# Shaping a minibinder against a Modestobacter protein

The starting design was a 65-residue minibinder that laid a strand and a helix against an unannotated protein from Modestobacter, possibly just one domain of it. None of these binders was made or assayed, so all structures and outcomes are predictions.

Target sequence: MLHGALGDRFLTARAGLVIGPFDPLHRLGWWLDRIAAGGPVVVPDALDQPIALVDARDLAGWLVQVCGRRSGAVNATGPAGMTTLGGLLDTCREVTGGDAEWVVVPEADLLAAGVQPWQHLPLWLPADVARTAWDVDTGRARELGLPSRPVQGSVADTWAWMQTHPRPEPPPGRTLPGLPADLEERLVNR

Starting binder: RPELVGIEYYAYDDDDDDDDDDIETEFQLFYFDNGYVIKLTAKYSKNGKLLADRLVEIIKFYNRN

This is the structural model for those sequences.
Amino acid sequence: MLHGALGDRFLTARAGLVIGPFDPLHRLGWWLDRIAAGGPVVVPDALDQPIALVDARDLAGWLVQVCGRRSGAVNATGPAGMTTLGGLLDTCREVTGGDAEWVVVPEADLLAAGVQPWQHLPLWLPADVARTAWDVDTGRARELGLPSRPVQGSVADTWAWMQTHPRPEPPPGRTLPGLPADLEERLVNR
Amino acid sequence: RPELVGIEYYAYDDDDDDDDDDIETEFQLFYFDNGYVIKLTAKYSKNGKLLADRLVEIIKFYNRN
């Protein structure tokens, strides 16, 4: 593309999973809404799966600040070990104050029931994909000053934003993420 | 500090290829007035335009002074 032609004036930023307020994709938002509603909540038996996140506000501010400082490629996400899927979902439960009780379902049972990774259970990837998806070197992002605000803050700010804004509408021909209620009921009663 | 002066949106046609594990299907180029270009990719989203537009709005907010 343009990297070689621009030399030191070209940076590739590989964004991780972007969270925070003003989220048009509604992946974390679905979890927040579902967990706030409470009761038995289906979760994948992958709660210790590491997840790397970046708040859109941290990323946007950093894109401006990093111009003129470095070239090459940067994994623009939070540091390794910053959270897990279970840690993120626990945070959602704390922030919303809900009484959700996890119904932990093995990956094989989810797939057999027709649960689509990422789409039906947002942020969840099958174990073999997850092993490499979140294990990226963010050392350059740290060296270049990409901030990583605490996950609890990003979740709390997202939940607060959701209280004063309508939920996003899916693009034409698409559906919002989340587990269909009838499918969840079948999984709970399995 | 640099100001954002342009953005370009790119998407690859990726139908029916079986080797898309490492292929980025969307990326955006952010052009700044100091001549810098940032290529942004988002591995976990096929809605890269929505991400880019969200970031542009935040950048405008931070740069208005």
């Amino acid at each position: 593309m343009l990297h070689g032609a621009l030399g030191d004036r070209f940076l590739t930023a590989r964004a991780g999973l972007v969270i925070g307020p003003f989220d048009p994709l509604h992946r974390l938002g679905w979890w927040l809404d579902r967990i706030a509603a409470g009761g038995p909540v289906v979760v994948p038996d992958a709660l210790d799966q590491p997840i790397a996140l970046v708040d859109a506000r941290d990323l946007a501010g950093w894109l401006v600040q990093v111009c003129g400082r470095r070239s090459g490629a940067v994994n623009a996400t939070g540091p390794a070990g910053m959270t897990t899927l279970g840690g993120l979902l626990d945070t959602c439960r704390e922030v919303t104050g809900g009484d959700a009780e996890w119904v932990v379902v093995p990956e094989a049972d989810l797939l057999a029931a027709g649960v689509q990774p990422w789409q039906h259970l947002p942020l969840w990837l099958p174990a073999d994909v997850a092993r490499t998806a979140w294990d990226v070197d963010t050392g350059r992002a740290r060296e270049l000053g990409l901030p990583s605000r605490p996950v609890q803050g990003s979740v709390a700010d997202t939940w607060a934003w959701m209280q004063t804004h309508p939920r996003p509408e899916p693009p034409p021909g698409r559906t919002l993420p989340g587990l269909p209620a009838d499918l969840e009921e079948r999984l709970v009663n399995r | 500090r640099p100001e954002l002066v342009g953005i370009e949106y790119y998407a690859y046609d990726d139908d029916d290829d079986d080797d898309d594990d490492d292929i980025e299907t969307e990326f955006q180029l952010f052009y700044f007035d100091n001549g810098y270009v940032i290529k942004l990719t988002a591995k976990y989203s096929k809605n890269g335009k929505l991400l880019a537009d969200r970031l542009v709005e935040i950048i405008k907010f931070y740069n208005r002074n």

The binder's third strand paired with a target strand, with Val37, Lys39 and Thr41 forming backbone hydrogen bonds to the target's Arg9, Leu11, Ala13 and Ala15. On the binder's helix, Leu55, Ile58, Ile59 and Tyr62 lay along the target helix spanning Ala56 to Val64, while binder Arg54 reached the target loop around Phe22. From a binder loop, Tyr44 met the target's Trp118, Ala133 and Trp134.

Each round made substitutions in the template, meaning the best binder so far.

## 1. Phe30→Leu and Ile58→Leu

This pair left predicted binding about the same. In the binder's helix, Leu58 covered the target's Ala56, Arg57 and Ala60 just as isoleucine had, suggesting that either aliphatic shape fitted. On the second strand, Leu30 gave up a marginal contact with target Leu63. The template was unchanged.

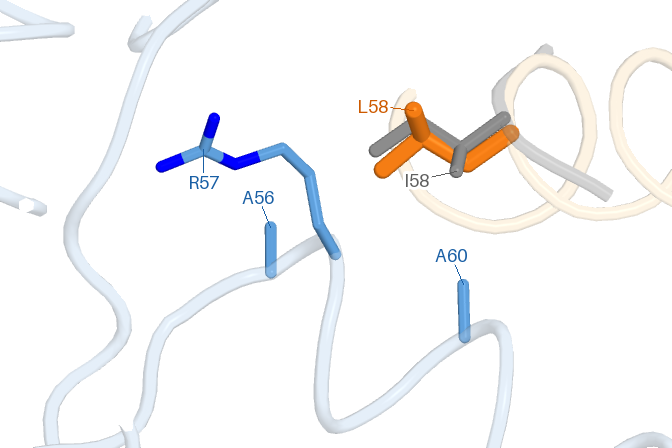
Ile58→Leu is shown with the old side chain gray, the new one orange, and target Ala56, Arg57 and Ala60 blue. In every panel, a dashed line is a polar contact in that particular model; some don't hold up in repeat predictions, and the text doesn't count them.

## 2. Tyr10→Arg and Leu50→Thr

The result was a large predicted loss, and the pair was dropped. Binder Leu50 had rested on target Pro24, whereas Tyr10, on the first strand, had no lasting contact. The variant could not be placed reliably. Threonine may have weakened the helix, or arginine may have disturbed the binder's sheet.

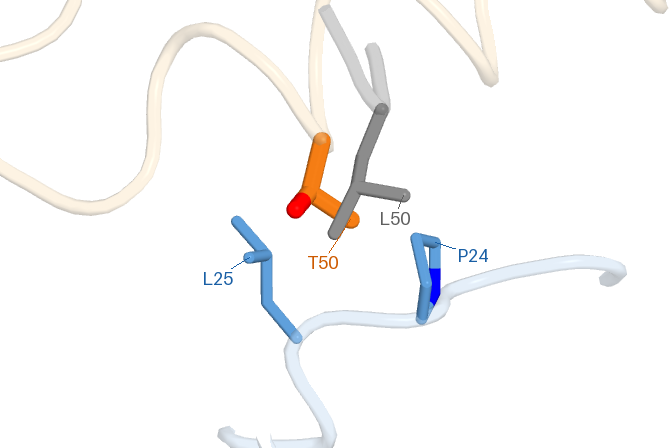
Leu50→Thr is shown beside target Pro24 and Leu25.

## 3. Asp21→Tyr

This variant was predicted to bind more tightly and became the template. The aspartate, in an acidic binder loop, had made no stable contact. Tyrosine reached the target's Pro117, Trp118, Leu125, Pro126 and Val129. An aromatic ring can cover such a nonpolar patch far better than a small charged group, which probably explains the gain.

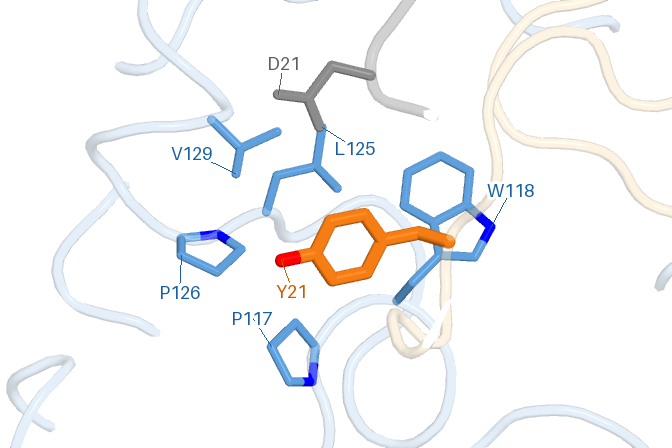
Asp21→Tyr is shown among target Pro117, Trp118, Leu125, Pro126 and Val129, with the old binder laid onto the new pose.

## 4. Leu29→Ile and Arg54→Ile

The calculation strongly disfavored these substitutions, and neither was kept. Binder Arg54 had hydrogen-bonded to the target backbone from Ile19 to Phe22 and formed a salt bridge with Asp23. Leu29, on the second strand, had only grazed target Phe10. No dependable pose remained to reveal the cause. Isoleucine branches at its β-carbon and may have suited the helix poorly, but either substitution could have been responsible.

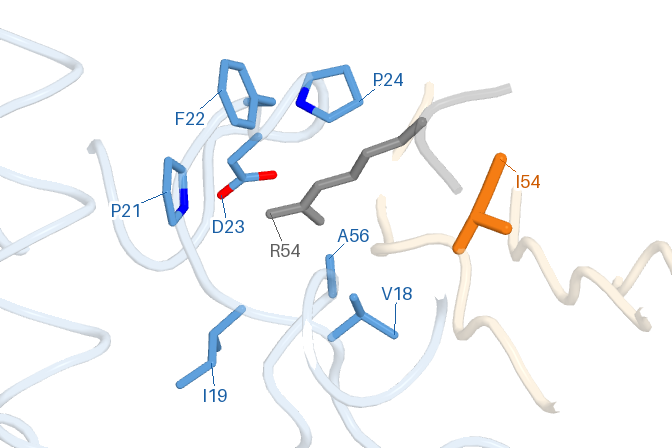
Arg54→Ile is laid onto the earlier pose, near target Ile19, Pro21, Phe22 and Asp23.

## 5. Asp13→Pro and Ala42→Phe

The modelled interaction got stronger, and both substitutions entered the template. On the pairing strand, Ala42 had scarcely reached the target, but phenylalanine lay against target Ala15 and Val18, plausibly filling spare nonpolar space. Binder position 13 stayed out of contact, although proline might have helped by stiffening its loop.

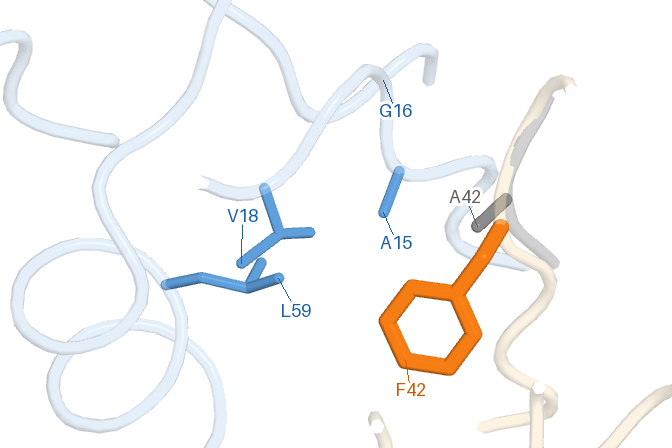
Ala42→Phe is shown with target Ala15, Gly16, Val18 and Leu59.

## 6. Pro2→Asn and Ile59→Leu

The variant ranked level with the template and was not adopted. Near the binder's N-terminus, Asn2 kept the contact with target Cys67 and added a hydrogen bond to its backbone. In the helix, Leu59 met target Ala60 and Val64 as isoleucine had. The new bond may have offered little over hydrogen bonding to water.

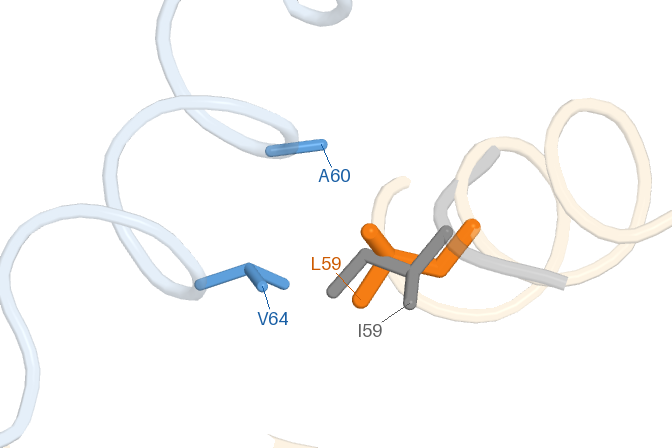
Ile59→Leu is shown against target Ala60 and Val64.

## 7. Arg1→Tyr and Leu40→Phe

Binding was predicted to be much weaker, so the template stood. Binder Tyr1 retained the contact with target Val64 and added Gln65. On the pairing strand, Leu40 had touched target Ala13, and phenylalanine also reached Ala15, Leu59 and Leu63. However, binder Phe30 and Phe32 lost contacts with the target helix. The larger ring may have crowded its neighbors, though its effect was not isolated.

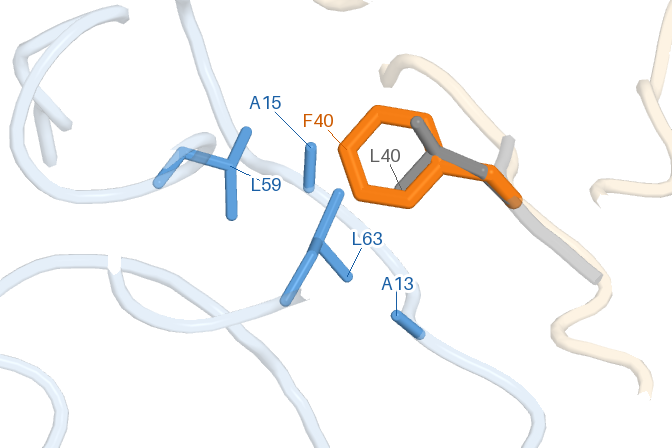
Leu40→Phe is shown among target Ala13, Ala15, Leu59 and Leu63.

## 8. Leu40→Gln

This single substitution ranked far worse and was discarded. Leucine had sat against target Ala13 in nonpolar surroundings, and with glutamine no convincing complex emerged. Burying an amide without hydrogen-bond partners is costly. Together with the previous round, this suggested that the site needed a hydrophobic side chain of moderate size.

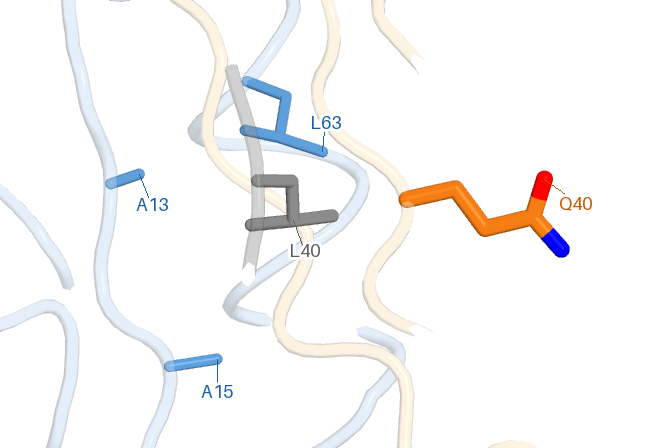
Leu40→Gln is laid onto the earlier pose, beside target Ala13, Ala15 and Leu63.

## 9. Phe30→Ser and Tyr44→Leu

A steep predicted loss followed, leaving the template as it was. Binder Phe30 had contacted target Leu63, and Tyr44 had nestled against target Trp118, Leu125, Ala133 and Trp134. With both rings gone, the binder's placement became uncertain. Lost aromatic packing at either site was a plausible cause.

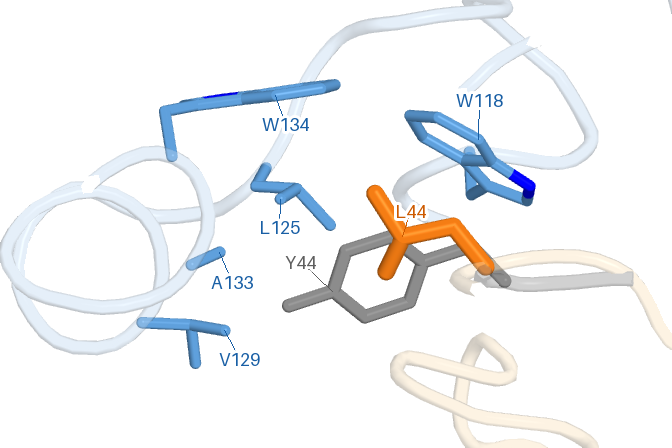
Tyr44→Leu is shown with target Trp118, Leu125, Ala133 and Trp134.

## 10. Asn47→Asp and Leu51→Ala

The calculation neither favored nor disfavored this pair, which was not carried forward. In a binder loop, Asp47 stayed against target Leu25 and gained a salt bridge with Arg174. In the helix, alanine lost leucine's contacts with target Pro24 and Leu25. The effects may have cancelled, or both may have been small.

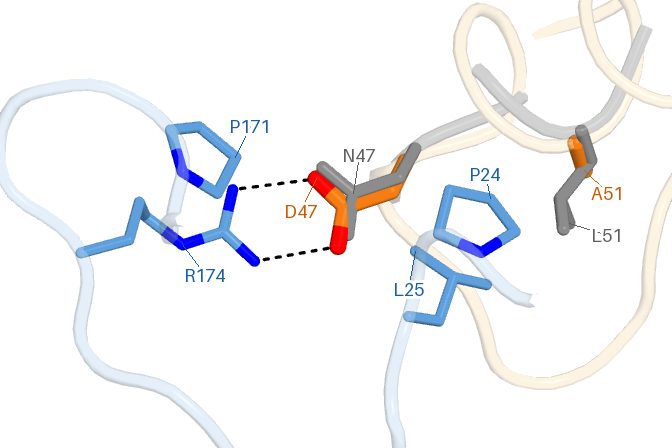
Asn47→Asp and Leu51→Ala are shown near target Pro24, Leu25, Pro171 and Arg174.

## 11. Asn34→Asp and Leu50→Tyr

The modelled interaction became far weaker, and the pair was set aside. Binder loop residue 34, previously at the fringe of the interface, gained a backbone hydrogen bond to target Arg9. Tyr50 kept leucine's contact with target Pro24 and added Pro171. Elsewhere, contacts with target Val64 and Trp134 were lost, but these shifts did not clearly explain so large a drop.

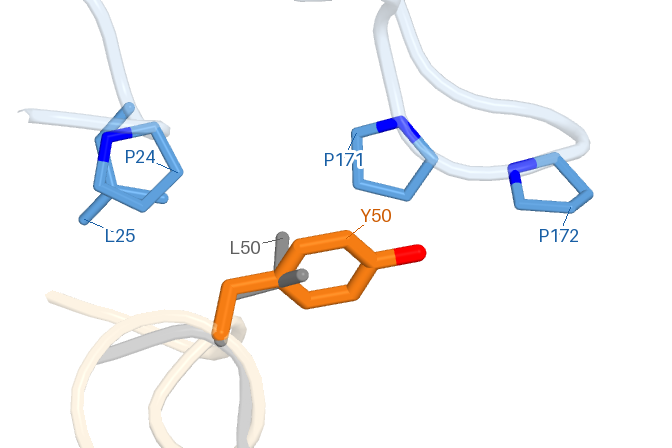
Leu50→Tyr is shown beside target Pro24, Leu25, Pro171 and Pro172.

## 12. Leu51→Thr and Arg54→Leu

These helix substitutions brought a predicted gain and formed the new template. Binder Thr51 touched target Val18 in place of Pro24 and Leu25. Leu54 gave up arginine's hydrogen bonds to the target loop but still lay against target Phe22 and Ala56, so those bonds appeared dispensable. Leucine may have avoided the cost of burying a charge while suiting the helix better than the isoleucine of round 4. Each came with a second substitution, however, so that comparison was only suggestive.

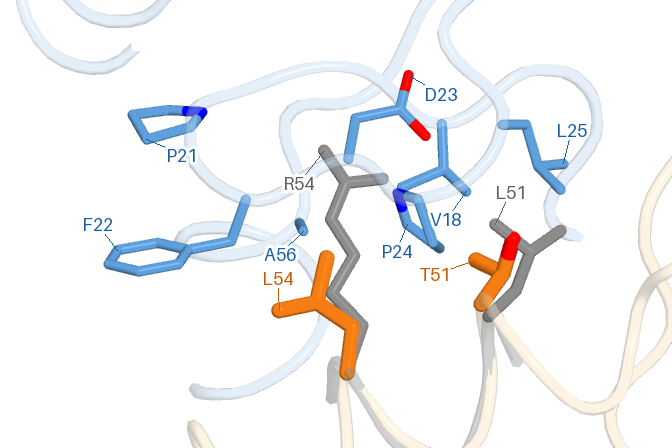
Arg54→Leu and Leu51→Thr are shown with target Val18, Phe22, Pro24, Leu25 and Ala56.

## 13. Asp33→Ser and Tyr62→Ile

This variant ranked far below the template and was rejected. Binder Tyr62 had covered target Ala60 and Gly61 and hydrogen-bonded to the backbone of Arg57, while loop residue Asp33 had no persistent partner on the target. The variant's pose was unreliable. A flat ring fits well over the small residues of a helix, making its removal the likelier cause.

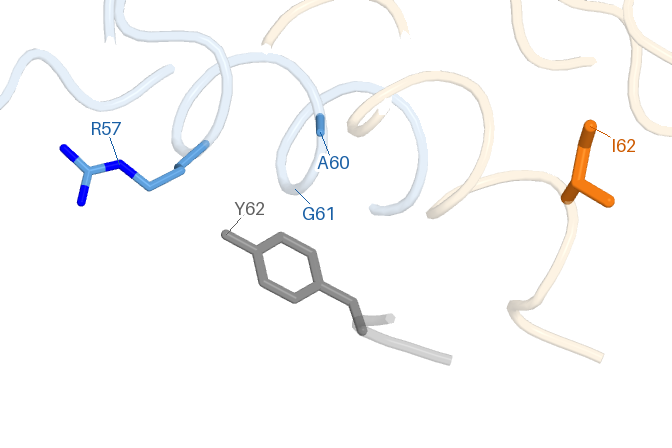
Tyr62→Ile is laid onto the earlier pose, next to target Arg57, Ala60 and Gly61.

## 14. Lys39→Glu and Leu50→Glu

The binder was predicted to bind more weakly, so neither glutamate was retained. Glu39 preserved the strand pairing and exchanged packing against target Thr12 for a hydrogen bond. Glu50 met the same target residues as leucine: Pro24, Leu25 and Pro171. A carboxylate probably suited that nonpolar patch less well, and extra negative charge may have burdened an already acidic binder.

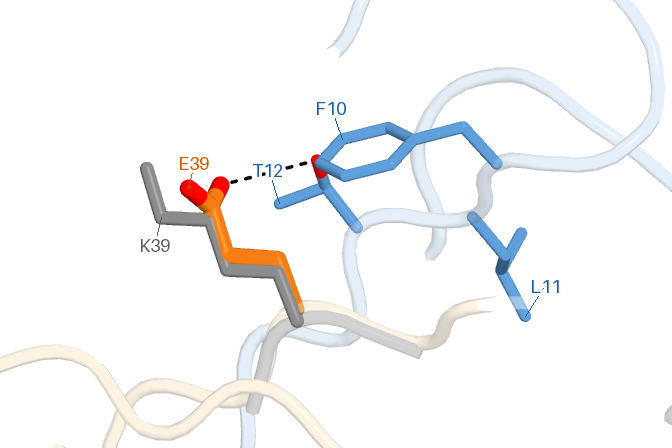
Lys39→Glu is shown along target Phe10, Leu11 and Thr12.

## 15. Val37→Ile and Lys43→Leu

The calculation disfavored this pair, and the template was kept. On the pairing strand, Ile37 reproduced valine's contacts. In the following loop, Leu43 gained packing on target Arg14, Ala15 and Val136 but lost lysine's hydrogen bond to the backbone of Ala133. Binder Tyr44 also lost its contacts with target Arg27 and Leu125, so a shift in this loop may have caused the loss.

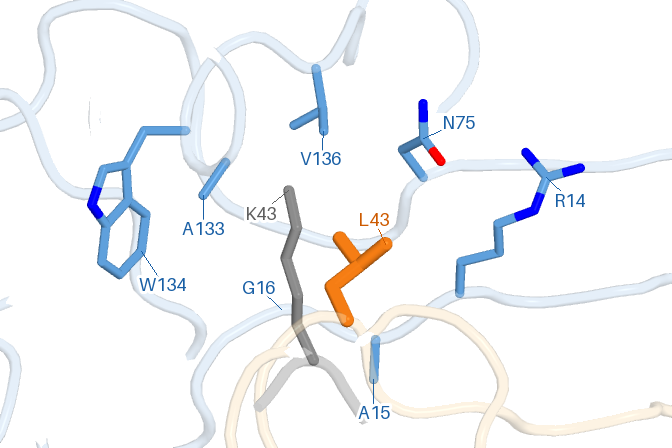
Lys43→Leu is shown among target Arg14, Ala15, Gly16, Ala133 and Val136.

## The final design and what the target wants

The best design came from round 12 and ranked far better than the start, with a confidently predicted interface. It carried Asp13→Pro, Asp21→Tyr, Ala42→Phe, Leu51→Thr and Arg54→Leu.

Final binder: RPELVGIEYYAYPDDDDDDDYDIETEFQLFYFDNGYVIKLTFKYSKNGKLTADLLVEIIKFYNRN

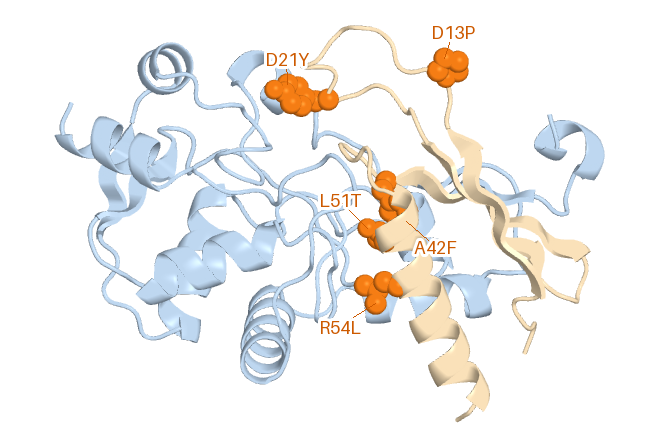
The final complex is shown with the target pale blue, the binder pale orange, and side chains that differ from the start as orange spheres.

The predictions favor a binder that pairs with the target's strand through positions 37, 39 and 41 and surrounds that pairing with fitted nonpolar side chains. The clearest evidence, from single substitutions, supports tyrosine at binder position 21 and leucine at 40. Paired substitutions suggest aromatic rings at 42, 44 and 62, leucine at 50, lysine at 43, and leucine at 54 alongside threonine at 51. Either leucine or isoleucine appears acceptable at 58 and 59.

The predictions argue against a polar side chain at binder position 40 and, less certainly, against a bulky ring there, isoleucine at 54, replacing Leu50, or removing the rings at 44 and 62. Additional contacts alone did not ensure a predicted gain: the favored designs matched nonpolar patches on the target with side chains of suitable size and shape.